Researcher: The target is a bacterial DNA-binding protein of the MmcQ/YjbR family: MVPRTPKAHPQREAFLAFALTLPEAWEDFPWGESVAKVKKKVFVFFGVELSGALKLCVKLPASGREALELDEAEPAGYGLGKSGWVVIEYGPKEKADPDQVRDWILESYCAVAPKALAAQVE

The starting binder is a nanobody, numbered sequentially along its chain: EVQLVESGGGLVQTGGSLRLSCTASGSVSSGRNAGWYRQVPGTQYELVAGIIRRGSTNYEDSVKGRFTISRDNAKNTLYLQMNSLKPEDTGMYYCAGEDVGFMRASWGQGTQVTVSS

Predicted structure:
Amino acid sequence: MVPRTPKAHPQREAFLAFALTLPEAWEDFPWGESVAKVKKKVFVFFGVELSGALKLCVKLPASGREALELDEAEPAGYGLGKSGWVVIEYGPKEKADPDQVRDWILESYCAVAPKALAAQVE
Amino acid sequence: EVQLVESGGGLVQTGGSLRLSCTASGSVSSGRNAGWYRQVPGTQYELVAGIIRRGSTNYEDSVKGRFTISRDNAKNTLYLQMNSLKPEDTGMYYCAGEDVGFMRASWGQGTQVTVSS
Repeated sequence: MVPRTPKAHPQREAFLAFALTLPEAWEDFPWGESVAKVKKKVFVFFGVELSGALKLCVKLPASGREALELDEAEPAGYGLGKSGWVVIEYGPKEKADPDQVRDWILESYCAVAPKALAAQVE
Repeated sequence: EVQLVESGGGLVQTGGSLRLSCTASGSVSSGRNAGWYRQVPGTQYELVAGIIRRGSTNYEDSVKGRFTISRDNAKNTLYLQMNSLKPEDTGMYYCAGEDVGFMRASWGQGTQVTVSS
């Protein structure tokens, strides 16, 4: 039984669309929710939307320490936190800073993409 | 395996109260994003009340002021206090919770709430 949640966070679609503009980015659904990949590697996970919250997980080798000072951020589980992955959450009424989130998505892309592709956006 | 168990539903008269409980186990924690959903006959599921990890709550407009979501993380349990019940609140009520990975949600089997005139 999987309910429909008509109240997705208003910024989710825009951040997914931004991720998919990056060179050779493509969308996959390994658990039914969107991830953005380059080649075979994920650079953004989008979470299940309970309660209308926006959750995303990105790899932040450069800005992760600073990001983790924010209340909305926590290290990723399943050992991914040790590799620099950070989960960021915005409640249903919270507005993410779109420039900040785009910078995080871009950092994550560059952390996992082949050097030639990352160079196109650095 | 069942990781969310609802209880507390039943038959109540208009104006009455019920308290729903949902006990989580396994990889599902009451301290993460969680919520109560309902399905009124002939409709889609709707979020009744939700709570995020940081404690912010969200309510469907029709239940604001009458319903209160809360949790007791020591008991890994989510609650929905329902006051001033109306016949329009009749439906199957489901607890939902994020698992540790946030990529999945777990759902209970539901508990029926029936409000008579």

What is the site like?

Modeller: It combines a hydrophobic patch around target F45, C57 and V87, a loop through L50 and S51, the basic K55, and acidic residues including E74, E89 and E94. All structures and binding changes here are a model's predictions, not observations.

Researcher: The first mutant has N to E at position 33 in CDR1, with V to T at position 100 and M to F at position 103 in CDR3. N33 hydrogen-bonds to target E89, V100 touches target Y78, and M103 contacts target W31, F45 and F46. What happens?

Modeller: It scores above the start and becomes the current lead. E33 forms a salt bridge with target K55 and hydrogen-bonds to S51 and the A53 backbone, though it sits near the like-charged E89. T100 keeps target Y78, and F103 keeps target W31 and F45. The new polar network plausibly helps, but the three contributions are not separated.

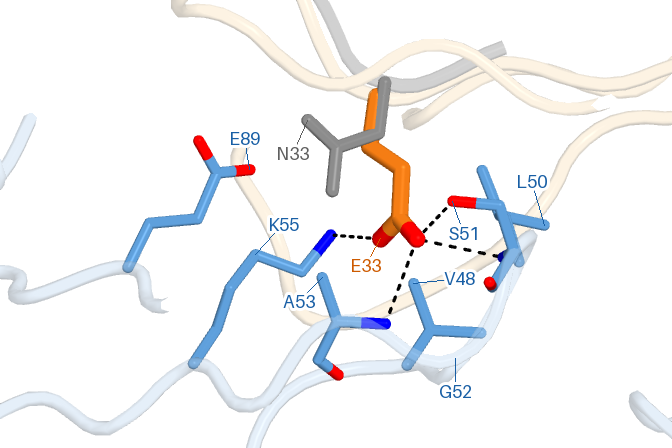
N to E at position 33 near target S51, A53, K55 and E89, with the old side chain gray, the new one orange and target residues blue. The close-ups each come from a single predicted structure, whose polar contacts are dashed; the description keeps to bonds found in a majority of the models.

Researcher: What about E to Q at position 33, the residue paired with target K55?

Modeller: That is predicted to be deleterious. Q33 still hydrogen-bonds to the target loop but loses the salt bridge and the bond to A53. Since the two side chains are similar in shape, the charge probably matters.

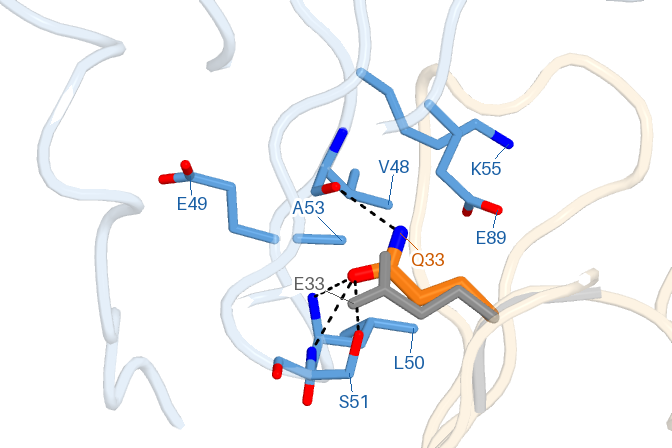
E to Q at position 33, with target L50, S51 and K55.

Researcher: Next come R to N at position 53 and N to H at position 58 in CDR2, plus G to V at position 101 in CDR3. R53 binds target E74 and the D71 backbone, N58 rests on target P92, and G101 grazes target Y78.

Modeller: The mutant ranks far worse. H58 gains hydrogen bonds to target S51 and V101 contacts target Y78, but N53 trades the E74 salt bridge for a hydrogen bond and loses D71. Removing a positive charge from this acidic surface may be costly, though all three mutations are suspects.

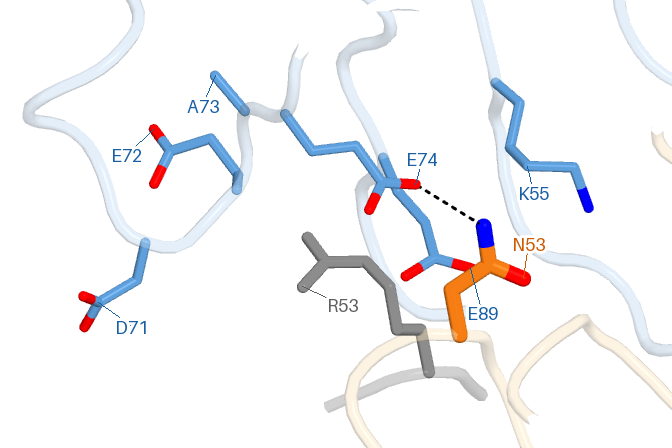
R to N at position 53, with target D71, E74 and E89.

Researcher: And R to K at position 32 in CDR1, where the arginine forms a salt bridge with target E74?

Modeller: It is predicted to be neutral, so the lead keeps R32. Lysine makes the same bridge, suggesting that either basic residue serves.

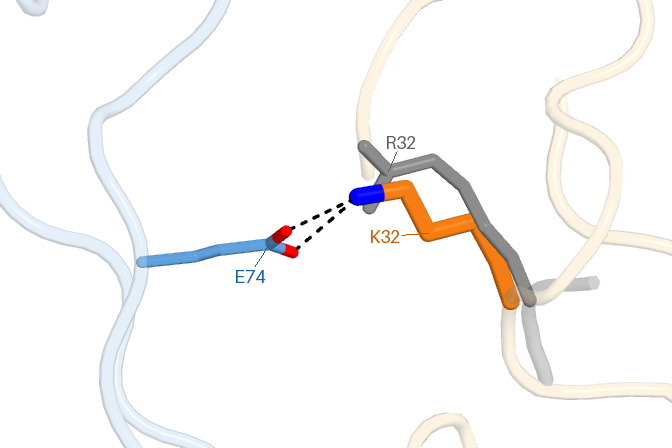
R to K at position 32, with target E74.

Researcher: How does A to S at position 105 fare? This CDR3 alanine lies against target L50.

Modeller: It scores level with the lead and is not kept. Serine preserves the contact, so a small side chain apparently suffices, with or without a hydroxyl.

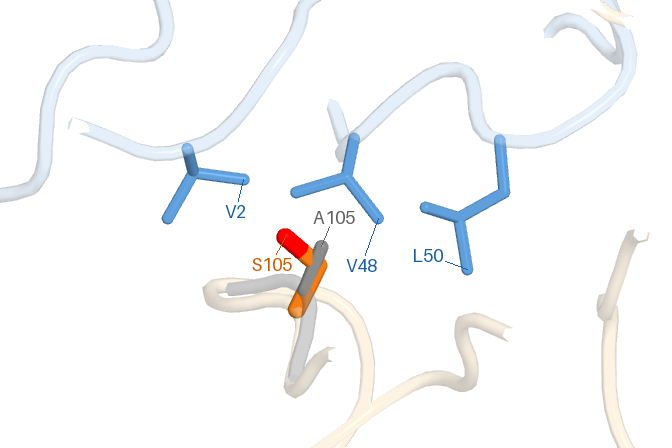
A to S at position 105, with target V48 and L50.

Researcher: Take R to N at position 54 in CDR2. R54 lies against target D71 and E72, hydrogen-bonds to the E89 backbone and pairs with E94.

Modeller: That is a predicted loss. N54 only brushes target E89, and binder I52 loses its contact with target G91. Asparagine probably lacks both the reach and the charge for this acidic cluster.

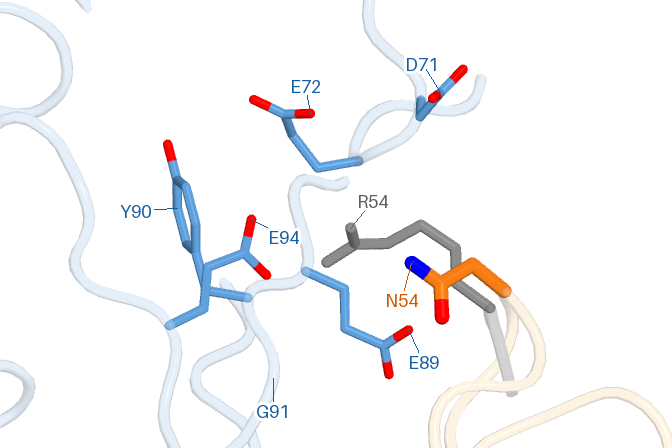
R to N at position 54, with target D71, E72, E89 and E94.

Researcher: Now combine R to W at position 54, N to R at position 58 and F to E at position 102. R54 faces that cluster and N58 touches target P92. F102, in CDR3, nestles among target F45, F46, G47, K55, C57 and V87.

Modeller: It is far inferior by the score, and its placement is too uncertain to assign contacts. Losing the arginine and putting a charge into a hydrophobic patch are both plausible causes.

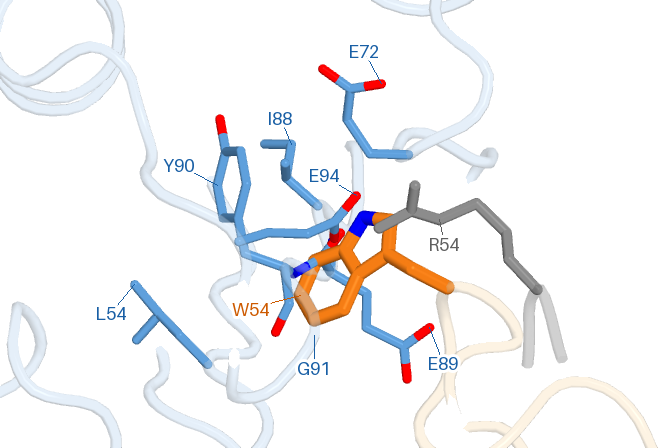
R to W at position 54, laid onto the earlier design's pose, with target E72, E89 and E94.

Researcher: What about F to Y at position 102 alone? Besides filling that patch, F102 makes a backbone hydrogen bond with target V48.

Modeller: The prediction is essentially unchanged, and F102 stays. Tyrosine keeps the backbone bond and target V87 but loses the other packing, while binder E33 gains a bond to the target L50 backbone. The contacts do not readily explain why so little changes.

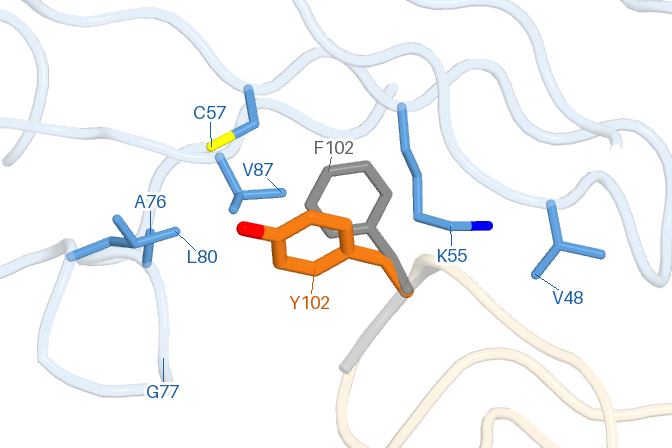
F to Y at position 102, with target V48, K55, C57 and V87.

Researcher: Then S to L at position 30, a CDR1 residue with no stable target contact?

Modeller: It is predicted to be beneficial and joins the current lead. L30 makes no stable contact either. However, binder E33 gains contacts with target K55 and the L50 backbone, and binder I52 meets target E89. Binder E33 and E98 also no longer sit close to that like-charged glutamate. Leucine may act indirectly by adjusting CDR1.

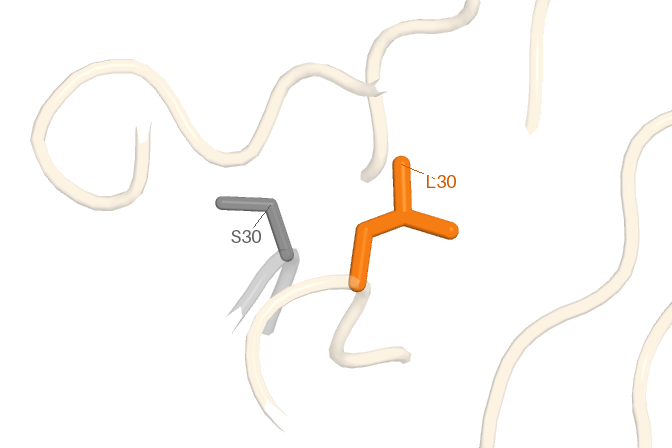
S to L at position 30, with no target residue near enough to draw.

Researcher: Consider G to N at position 31, E to S at position 33 and A to S at position 34, all in CDR1. G31 has no lasting contact, E33 grips target K55 and the loop from E49 to A53, and A34 skims target L50 and S51.

Modeller: This scores far below the lead. N31 and S34 add no real contact, and S33 retains only hydrogen bonds to target L50 and S51. The missing salt bridge is a likely contributor, although replacing glycine could also strain CDR1.

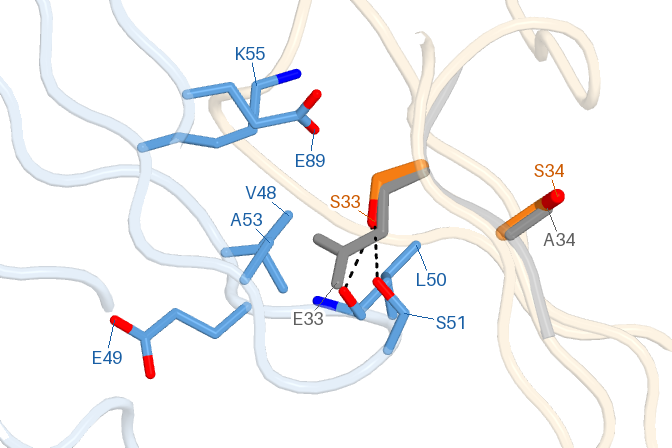
E to S at position 33 and A to S at position 34, with target L50, S51 and K55.

Researcher: What of E to Q at position 33, R to F at position 54 and F to Y at position 102? The old residues engage target K55, target E89 and E94, and the hydrophobic patch, respectively.

Modeller: A large predicted loss, with no reliable binding pose. On the previous lead, Q33 alone is deleterious and Y102 alone neutral, so removing the charges at both 33 and 54 is the likelier explanation.

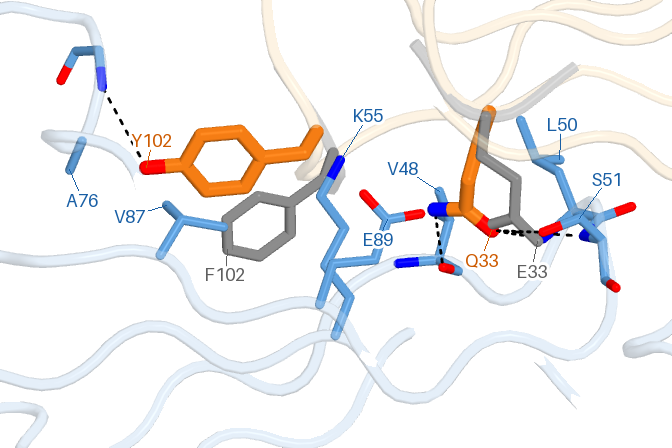
E to Q at position 33 and F to Y at position 102, with target S51, K55 and V87.

Researcher: Another mutant has R to S at position 32, E to P at position 33 and A to T at position 34. R32 pairs with target E74, E33 with target K55, and A34 lightly touches target L50 and S51.

Modeller: It ranks worse. P33 contacts target L50, A53, K55 and E89, and T34 makes a backbone hydrogen bond to target S51. But both CDR1 salt bridges disappear, along with the hydrogen bonds from position 33, and the new contacts apparently cannot compensate.

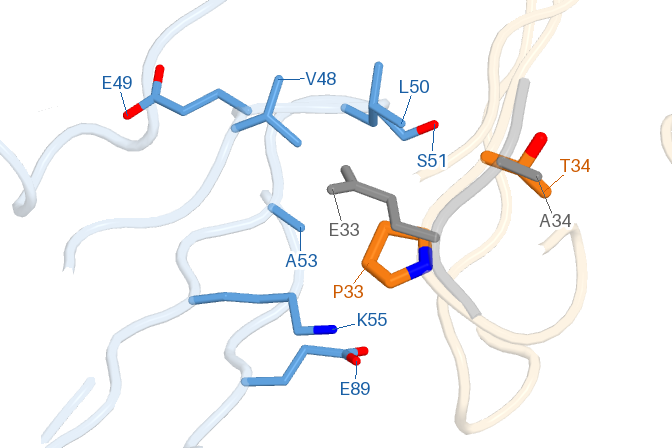
E to P at position 33 and A to T at position 34, with target L50, S51, A53 and K55.

Researcher: How about R to E at position 32, G to R at position 97 and F to Y at position 102? R32 binds target E74, G97 in CDR3 just reaches target L50, and F102 occupies the hydrophobic patch.

Modeller: It is predicted to be strongly deleterious. E32 faces the like charge of target E74, R97 gains nothing, and Y102 leaves the patch for target Y78. Binder E33 also loses its bonds to target G52 and A53. Repulsion and crowding at position 97 may both disturb the fit.

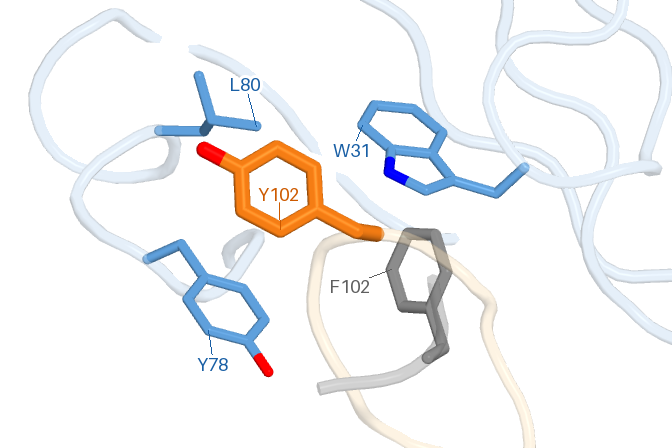
F to Y at position 102, with the old binder laid onto the new pose, near target W31, Y78 and L80.

Researcher: Suppose we have E to F at position 33, N to E at position 58 and G to D at position 97. E33 holds target K55 and the loop, N58 now only brushes target S51 and P92, and G97 grazes target L50.

Modeller: That ranks far worse, and the model cannot place it confidently. Phenylalanine cannot reproduce the glutamate's polar network, and the added acids may suit this largely acidic site poorly.

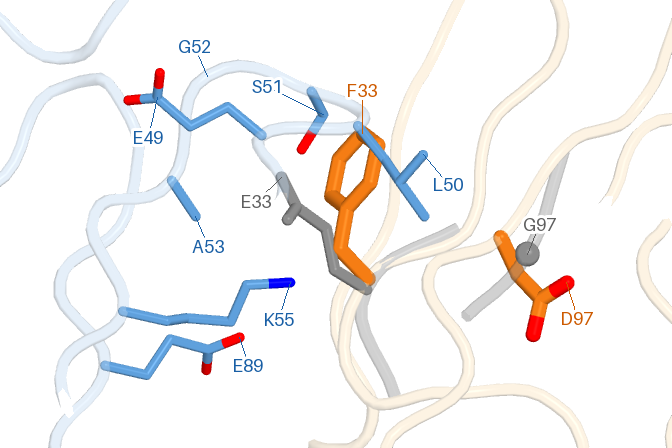
E to F at position 33 and G to D at position 97, laid onto the earlier design's pose, with target L50, S51 and K55.

Researcher: And G to V at position 50 in CDR2, with G to V at position 101 and R to W at position 104 in CDR3? G50 skims target S51, the G101 backbone hydrogen-bonds to target Y78, and R104 lies on target W31.

Modeller: It scores far below the lead, without a dependable pose. Branched valines may not fit the space or backbone shape that the glycines allow, but the tryptophan could also be responsible.

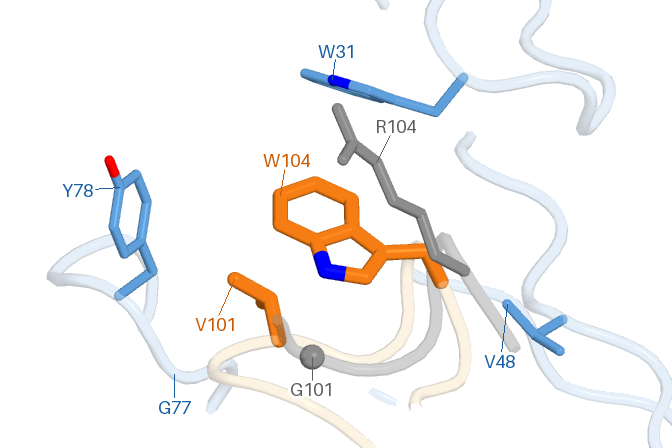
R to W at position 104 and G to V at position 101, with target W31 and Y78.

Researcher: What about R to H at position 32, R to K at position 53 and G to F at position 101? Both arginines pair with target E74, R53 also bonds to the target D71 backbone, and G101 bonds to target Y78.

Modeller: It is inferior by the score. H32 hardly reaches target E74, while K53 keeps that bridge but loses D71. F101 contacts target A76, G77 and Y78 without the backbone bond. The lost polar contacts may outweigh the added packing.

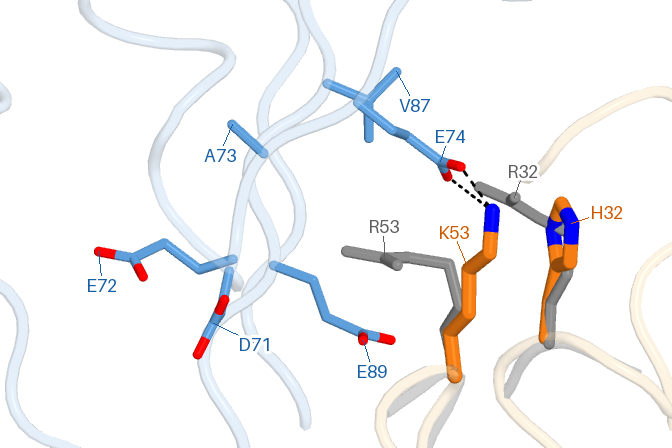
R to K at position 53 and R to H at position 32, with target D71, E74 and E89.

Researcher: Which design comes out best overall?

Modeller: The one carrying L30, E33, T100 and F103, which ranks far better than the start and has a confidently predicted interface: EVQLVESGGGLVQTGGSLRLSCTASGSVSLGREAGWYRQVPGTQYELVAGIIRRGSTNYEDSVKGRFTISRDNAKNTLYLQMNSLKPEDTGMYYCAGEDTGFFRASWGQGTQVTVSS

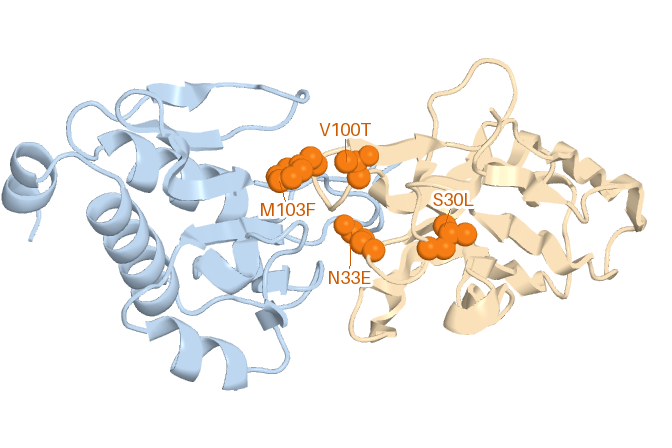
The final complex, with the target pale blue, the binder pale orange and side chains differing from the start as orange spheres.

Researcher: So what does this target want from a binder?

Modeller: The predictions favor charges matched to their neighbors. Glutamate at binder position 33 pairs with target K55, as does binder E98, and also hydrogen-bonds to the loop around target S51. Arginine or lysine at 32 meets target E74, while arginines at 53 and 54 span target D71, E74, E89 and E94.

They also favor aromatic rings at 102 and 103 against the hydrophobic surface around target F45, with tyrosine tolerated at 102 as a lone mutation. Alanine or serine suits 105, and leucine is preferred over serine at 30 despite making no stable contact.

They argue against removing the charge at 33 or 54. With less certainty, since these mutations only appear in combinations, they disfavor acids at 32 or 102, shortening R53, and replacing the glycines at 31, 50, 97 and 101.